Scientist: Which surface of the target does this binder cover?

Colleague: The target is a shikimate kinase from Lachnospiraceae, and the binder is a nanobody. It covers two neighbouring stretches: a helix with greasy and charged side chains, and a loop leading into another helix, where small and greasy residues give way to charged ones. The third binding loop, CDR3, supplies most of the contacts, helped by CDR1, CDR2 and some framework residues. Structures and binding outcomes alike are computed, not measured, so any of them may be mistaken.

Scientist: What are the starting sequences?

Colleague: Residues are numbered sequentially along each chain as shown.

Target: MQIYLIGFMGTGKTSTGEALSKLTGRELFDTDDLIVSQERKSITEIFKESGEEGFREIETGVFKKLSEKQGNSIISCGGGAPLREKNVSYMKKNGTVVRLTATAETVYDRVKGDTLRPLLQAKDPLERIKTLMNQREEAYSAAADITVETDDKTPEEVAAIICESLTK

Starting nanobody: EVQLVESGGGLVQAGGSLRLFCAASGFTVSGIEVAWLRQAPGKRREWVALIRDDDSTNYADSVKDRFTISRDNAKNTVSLQMNSLKPEDTAIYFCARIFDQRYALWGQGTQVTVSS

Co-folded model of the target and the binder:
Amino acid sequence: MQIYLIGFMGTGKTSTGEALSKLTGRELFDTDDLIVSQERKSITEIFKESGEEGFREIETGVFKKLSEKQGNSIISCGGGAPLREKNVSYMKKNGTVVRLTATAETVYDRVKGDTLRPLLQAKDPLERIKTLMNQREEAYSAAADITVETDDKTPEEVAAIICESLTK
Amino acid sequence: EVQLVESGGGLVQAGGSLRLFCAASGFTVSGIEVAWLRQAPGKRREWVALIRDDDSTNYADSVKDRFTISRDNAKNTVSLQMNSLKPEDTAIYFCARIFDQRYALWGQGTQVTVSS
């Protein structure tokens, strides 16, 4: 049974995935890394050759392949992946979808050090984060089997909560 | 294949103006987010201006009130009007398409040189 981590950027998918991997012994994969490895091209090169639609088709193909495996891996999903219902269908076929959440303030604090992020290129980055989070709320909520708040928790605490939820 | 191509760069005296153009092929500029960034020699690439899918705009503090980003759907371009240019504006200027909160597609860049 796979564990699929979804959520907005800055909600701690990578650090929680690493903590969960250490706690459970499960191997961690990132869907963008799987795309790059499969295509032997950077995300930018894929977009240049195939555009937005081509990138999304390749991404969906990765989820299809993951859904066909009998495995117990942890899959950190790109932030846009749950916006496409077909990707979510593949995730739920052989896994549990775990949504990580955080307040817009927490997301801002976590990402503000990377000044070349489009998200931060706004007069009011906090307002921009709130707007994007609201736009994605319905999709993330519909995709999630389990939702875990990450505000004021260590990645290890979040991983432990996920494990408790899965053993029920 | 999709592409962005910048044009309009050149040499201009301080206080002068230039207009840069970013032409898209393989997709339309309407309803997408496009940014201008720049890179001076020996410096990191920095954001300059952004036009969002709803045509709202944002600017870096260093260029606010001097630069204007705009979209021309009929010509399938995004442009950057640069007024009151300073030697500090000297850089290679890039346009980029934002997709999924990343810079997914870059142009090759156009050189702007502002002489004192």

On the target, the first helix includes Phe47, Glu52 and Phe55, and the second stretch runs from Leu116 to Arg136. The starting design is the first baseline.

Scientist: Take R52N/Y103R. In the binder, Arg52 of CDR2 lies against target Arg128, a like charge, while Tyr103 of CDR3 packs on Leu116 and Pro118 and hydrogen-bonds to Gln121. Stronger binder, weaker binder, or no change?

Colleague: Weaker binder, by a large predicted margin. The model no longer settles on a confident placement, so there are no new contacts to read. One likely factor is that arginine at 103 gives up an aromatic ring that lies on greasy residues. The baseline stays.

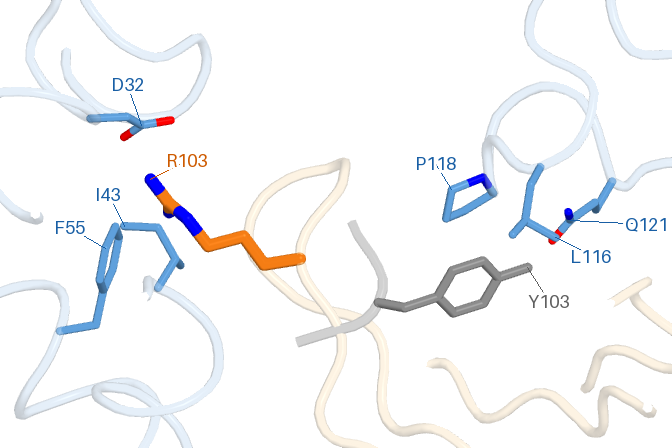
Y103R modelled onto the earlier design's pose, with the old side chain in gray, the new one in orange and target residues including Leu116, Pro118 and Gln121 in blue. In every panel, a dashed line is a polar contact in that particular model; the text goes by what most predictions agree on, which may be fewer bonds.

Scientist: Next is I98V/D100S/R102Q, all in CDR3. Ile98 packs on target Pro118, Asp100 forms a salt bridge with Arg136, and Arg102 pairs with Asp32 and also packs on Ile43. Could these mutations weaken the interaction?

Colleague: Yes, the prediction is a much weaker interaction, again without a dependable pose. Serine and glutamine are uncharged, so two salt bridges lose their binder half, which probably matters. The three mutations can't be separated here, and the baseline is unchanged.

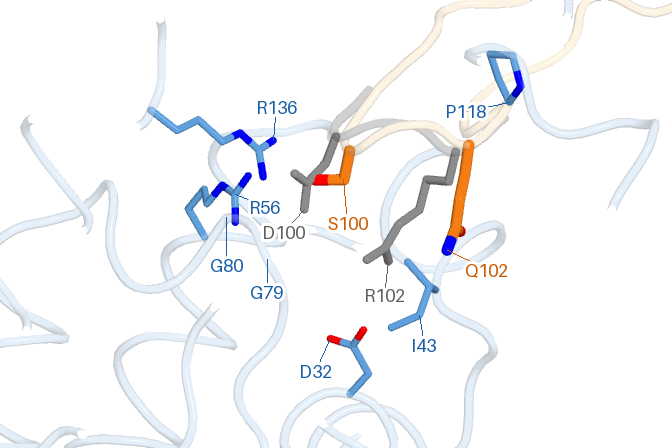
D100S and R102Q, shown near target residues Asp32, Pro118 and Arg136.

Scientist: What about F99Y/R102M/Y103V? Phe99 sits in CDR3 against target Phe47, Glu52, Phe55 and Arg56; Arg102 and Tyr103 have the contacts already described. Is this variant better, worse, or the same as the baseline?

Colleague: Worse, and by a lot in the predictions. No reliable arrangement comes out. Methionine can't replace arginine's charge opposite target Asp32, a plausible contributor, though the blame can't be divided among three mutations. The baseline stands.

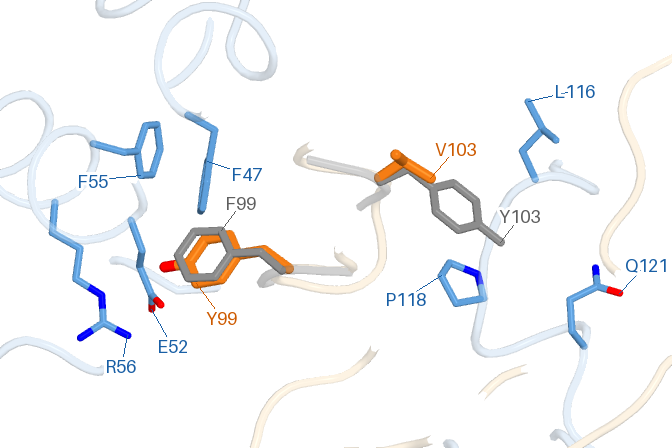
F99Y and Y103V, shown near target residues Phe47, Phe55, Leu116 and Pro118.

Scientist: Then F99Q, by itself. It replaces the same Phe99, with its contacts to target Phe47, Glu52, Phe55 and Arg56. Does it affect how the binder binds?

Colleague: It seems to: predicted binding weakens greatly, and the pose is lost. This mutation is alone, so the drop belongs to it. Glutamine is polar and has no ring, likely a poor substitute between two target phenylalanines. The design is not carried forward.

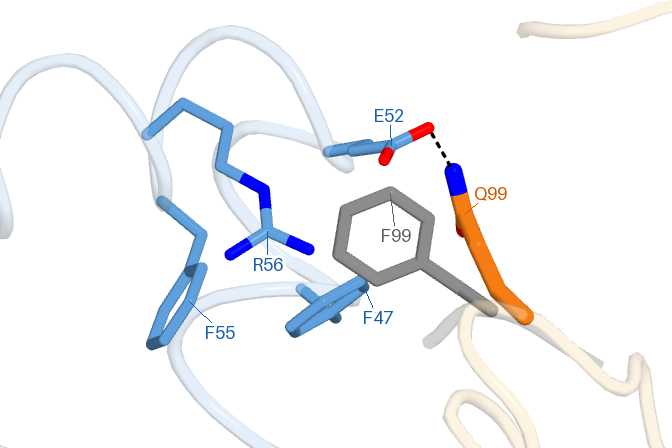
F99Q, shown near target residues Phe47, Glu52, Phe55 and Arg56.

Scientist: F99Y/A104G returns to that position and adds a neighbour. Ala104, also in CDR3, packs on target Phe47. Does the pair weaken or strengthen the grip?

Colleague: It weakens the predicted grip severely, with no trustworthy pose to inspect. Tyrosine keeps the ring but adds a polar hydroxyl, and glycine removes the small greasy group that alanine offers Phe47. Either change could hurt, and this design doesn't say which does. The baseline remains.

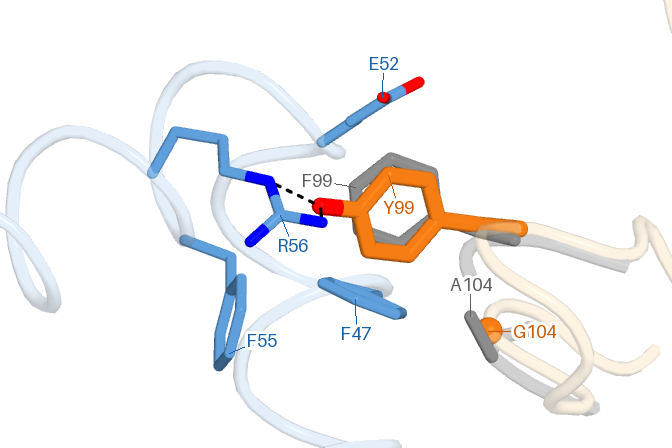
F99Y and A104G, shown near target residues Phe47, Glu52, Phe55 and Arg56.

Scientist: Verdict on F99W/Q101V? Phe99 is as before. Gln101, in the middle of CDR3, packs on target Met9 and Leu132 and hydrogen-bonds to the backbone of Leu119.

Colleague: Detrimental, in a plain predicted step down, though the pose holds this time. Trp99 keeps all of the phenylalanine's contacts and adds a hydrogen bond to target Glu52. Val101 keeps only Met9. Valine's side chain can't hydrogen-bond, so the lost link to Leu119 is a reasonable suspect. Tyr103 also loses its hydrogen bond to Gln121. The baseline stays.

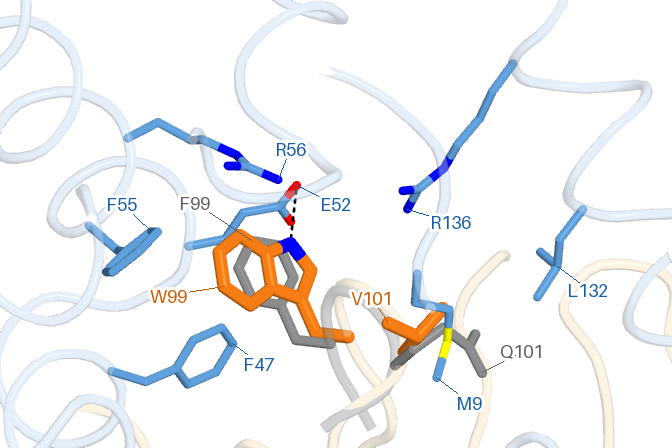
F99W and Q101V, shown near target residues Met9, Phe47, Glu52, Phe55 and Leu132.

Scientist: Q101V comes up again in Q101V/R102Y, where Arg102 is the partner of target Asp32. Which bin: stronger, weaker, or no change?

Colleague: Weaker binder, with a large predicted loss and no confident pose. Tyrosine carries no positive charge for Asp32, and valine loses the amide's hydrogen bonding. Both probably count against the pair, but their shares are unknown. The baseline is kept.

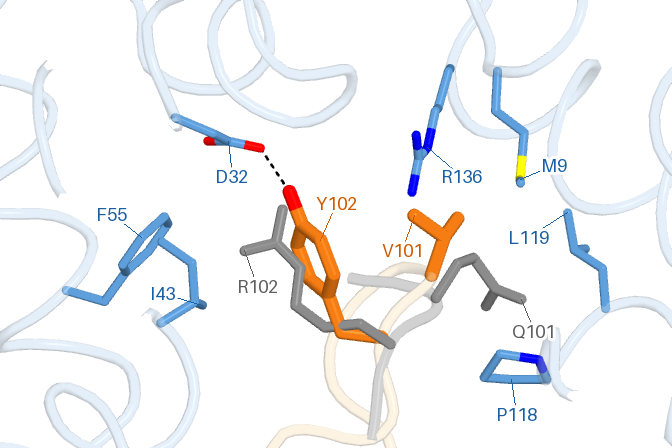
Q101V and R102Y, shown near target residues Met9, Asp32, Ile43 and Leu119.

Scientist: Q101H changes that glutamine alone, the one touching target Met9, Leu132 and the backbone of Leu119. Could it weaken the interaction?

Colleague: Yes, very much so according to the prediction, and the pose goes with it. Histidine can also hydrogen-bond, so the contacts don't explain why the fall is so large. They show only that this position tolerates the swap badly. The baseline does not move.

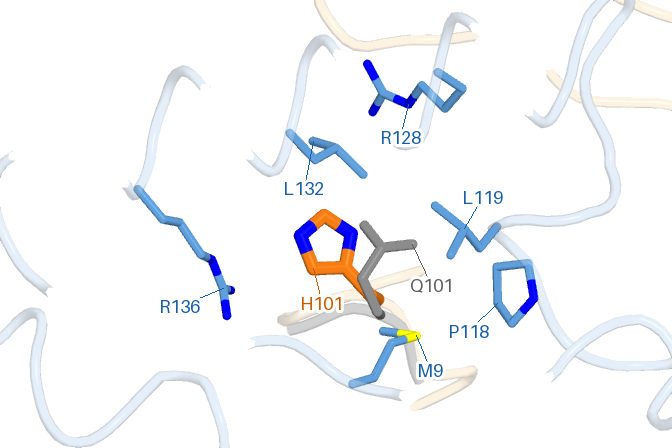
Q101H, shown near target residues Met9, Pro118, Leu119 and Leu132.

Scientist: Consider A104I, again at the small CDR3 residue that packs on target Phe47. Better, worse, or the same as the baseline?

Colleague: Better, as a plain predicted gain. Ile104 reaches target Ile43 as well as Phe47. A larger greasy side chain probably suits this greasy spot, and that appears to outweigh two small losses: Arg102 no longer packs on Ile43, nor Leu105 on Phe47. This design becomes the baseline.

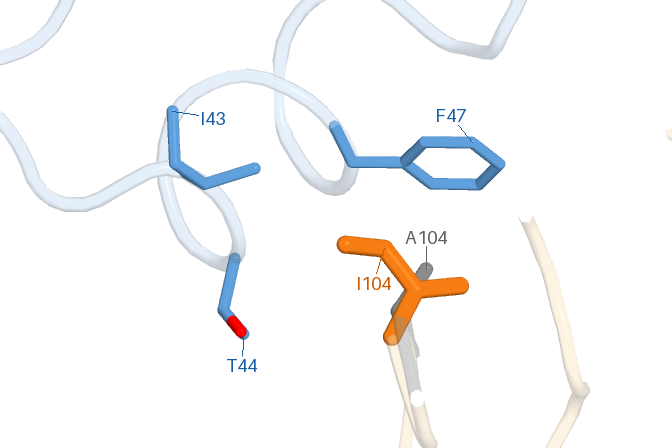
A104I, shown near target residues Ile43, Thr44 and Phe47.

Scientist: On that new baseline, R102N replaces the arginine whose remaining contact is the salt bridge with target Asp32. Does it affect binding?

Colleague: It seems to: binding is predicted to weaken, clearly but not drastically. Asn102 only grazes target Pro118. Elsewhere, Asn58 and Tyr103 gain hydrogen bonds to the backbones of Gln121 and Leu116. Those don't rescue the design, probably because neutral asparagine gives up the charge pairing with Asp32. The A104I design stays the baseline.

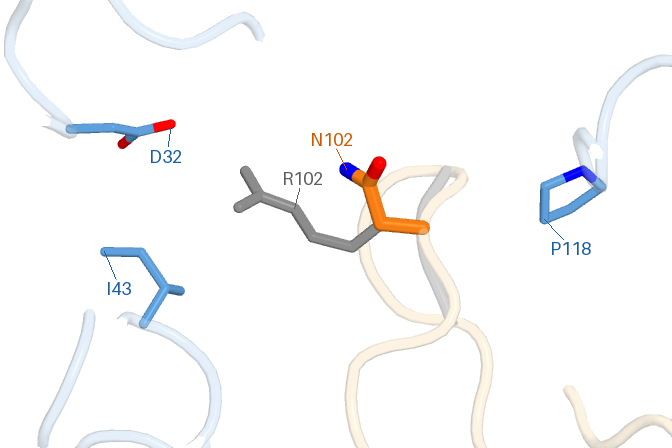
R102N, shown near target residues Asp32, Ile43 and Pro118.

Scientist: R52F/N58S/I104A touches three places. Arg52 lies on target Arg128, Asn58 of CDR2 packs on Ala122, and Ile104 packs on Ile43 and Phe47. Does the grip weaken or strengthen?

Colleague: The predicted grip weakens by a plain margin. Phe52 packs on target Ala122 and Arg128, and Ser58 gains a hydrogen bond to the backbone of Gln121. Ala104, however, is back to touching Phe47 alone. That lost greasy contact fits the result, but the other two mutations may contribute. The baseline is unchanged.

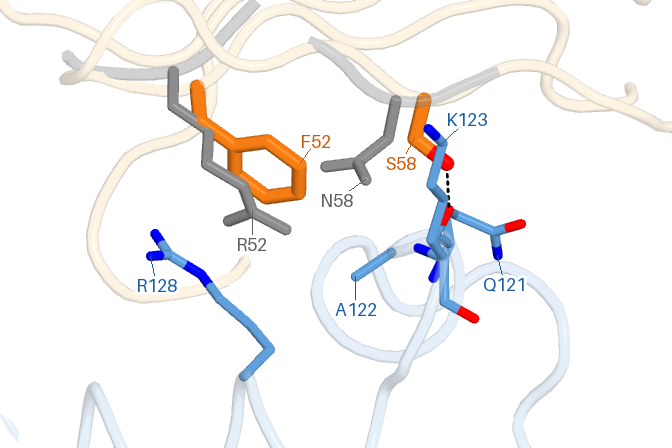
R52F and N58S, shown near target residues Gln121, Ala122, Lys123 and Arg128.

Scientist: Verdict on R52Y/D53E, two neighbours in CDR2? Arg52 is the residue beside target Arg128, and Asp53 has no steady contact with the target.

Colleague: Neutral: predicted binding is about the same. Tyr52 still packs on Arg128 without placing a like charge there. Glu53, longer than aspartate, forms a salt bridge with Arg128 and a hydrogen bond to Gln135. That looks favourable on paper, and the contacts don't explain why no gain follows. The baseline stays as it is.

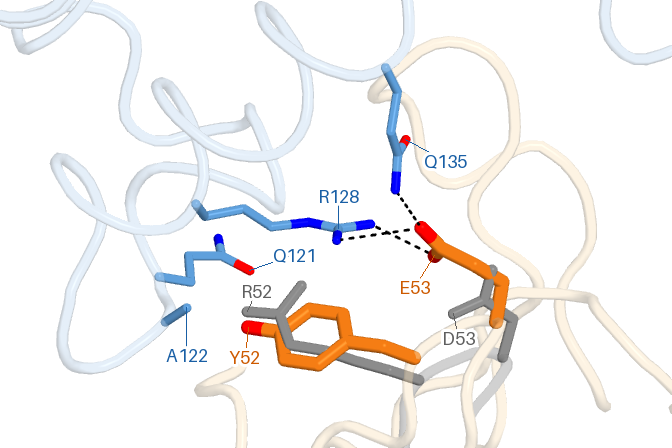
R52Y and D53E, shown near target residues Ala122, Arg128 and Gln135.

Scientist: R52Y/D53E/Y103W takes the same pair and adds a third mutation. Tyr103 now packs on target Leu116, Pro118 and Gln121, with a hydrogen bond to Gln121. Stronger, weaker, or no change?

Colleague: Stronger binder, a plain predicted improvement. Trp103 packs on Pro118 and Gln121 and hydrogen-bonds to the backbone of Leu116, while Glu53 keeps its contacts with Arg128 and Gln135. Since the CDR2 pair alone is neutral, the gain depends on Y103W, perhaps through tryptophan's larger aromatic surface. Whether Y103W would do as well without the pair is untested. All three mutations carry forward into the new baseline.

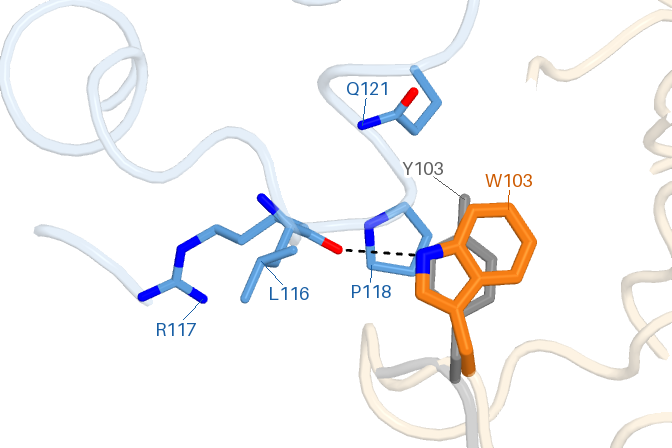
Y103W, shown near target residues Leu116, Arg117, Pro118 and Gln121.

Scientist: Could E53W/F99W weaken the interaction? Glu53 now holds target Arg128 and Gln135, and Phe99 still packs on Phe47, Glu52, Phe55 and Arg56.

Colleague: Yes, by a large predicted margin. Trp53 touches only Gln135, and a neutral ring can't replace glutamate's salt bridge with Arg128, which may be part of the cause. Trp99 keeps the old contacts and adds a hydrogen bond to Glu52, yet Gln101 loses its hydrogen bond to the backbone of Leu119. The two mutations can't be told apart, and the baseline holds.

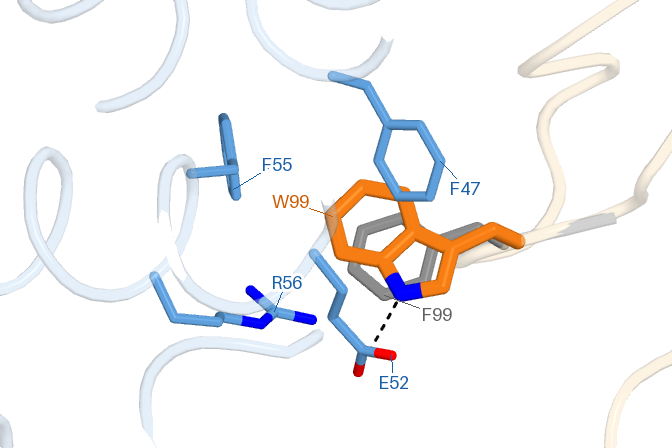
F99W, shown near target residues Phe47, Glu52, Phe55 and Arg56.

Scientist: L50T/N58K stays in and around CDR2. Leu50 packs on target Ala122, while Asn58 only brushes Ala122 and Lys123. Better, worse, or the same?

Colleague: Better, again by a plain predicted margin. Lys58 forms salt bridges with target Asp124 and Glu127, a good match of charge that likely drives the gain. Thr50 makes little contact with Ala122, so its own effect is unclear. Both mutations join the baseline.

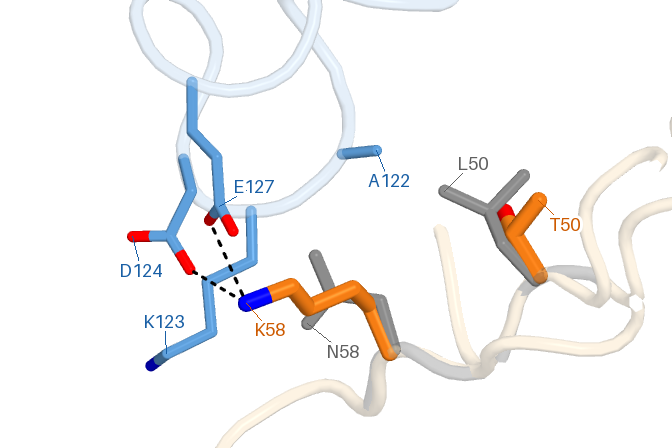
L50T and N58K, shown near target residues Ala122, Lys123, Asp124 and Glu127.

Scientist: F99V goes back to the CDR3 phenylalanine, which in this baseline packs on target Phe47, Glu52 and Phe55. Does it change the binding?

Colleague: It seems to: predicted binding weakens plainly. Val99 touches only Phe47. Valine is greasy but smaller and has no ring, so it probably fills the site poorly. The mutation is dropped.

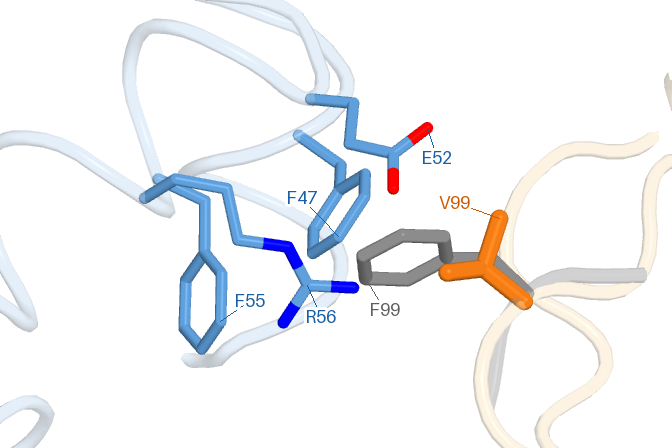
F99V, shown near target residues Phe47, Glu52, Phe55 and Arg56.

Scientist: So which design is the overall best?

Colleague: The one carrying L50T, R52Y, D53E, N58K, Y103W and A104I. It is predicted to bind far better than the starting design, with a confident modelled interface.

Best design: EVQLVESGGGLVQAGGSLRLFCAASGFTVSGIEVAWLRQAPGKRREWVATIYEDDSTKYADSVKDRFTISRDNAKNTVSLQMNSLKPEDTAIYFCARIFDQRWILWGQGTQVTVSS

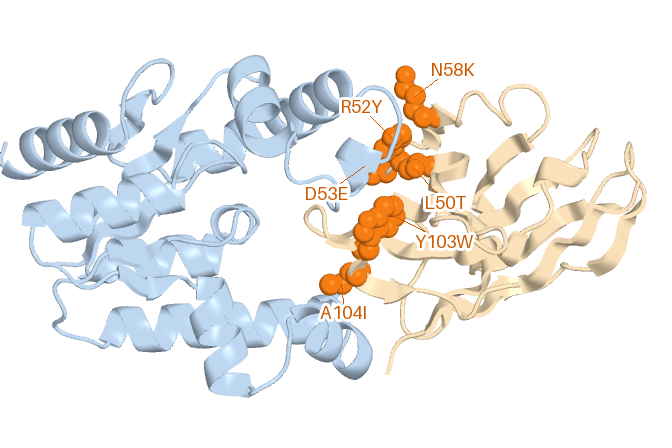
The whole final complex, with the target in pale blue, the binder in pale orange and the side chains that differ from the start as orange spheres.

Scientist: What does this target want from a binder?

Colleague: The predictions favor a CDR3 that matches greasy with greasy and charge with charge. Position 99 wants phenylalanine against target Phe47 and Phe55: glutamine and valine each fail alone, and tyrosine and tryptophan appear only in losing combinations. Position 104 favors isoleucine over alanine, on Ile43 and Phe47. Position 103 favors a large aromatic beside Pro118, with tryptophan ahead of tyrosine when the CDR2 pair is present.

Scientist: And the polar positions?

Colleague: Keep Gln101, since histidine alone is costly and valine appears only in losing pairs. Keep Arg102 opposite target Asp32: asparagine alone weakens binding, and no design replacing this arginine improves it. Asp100 facing Arg136 looks worth keeping, though it changes only alongside other mutations. In CDR2, lysine at 58 suits acidic Asp124 and Glu127, with the caveat that L50T accompanies it. Glutamate at 53 can pair with Arg128, but with R52Y it adds nothing measurable to the prediction by itself.

Scientist: What should be avoided?

Colleague: Removing a charge that already has an opposite partner, putting a polar chain where Phe99 sits, and shrinking the greasy contacts on the Phe47 helix. An extra hydrogen bond is no guarantee either: several designs gain one and are still predicted to bind worse.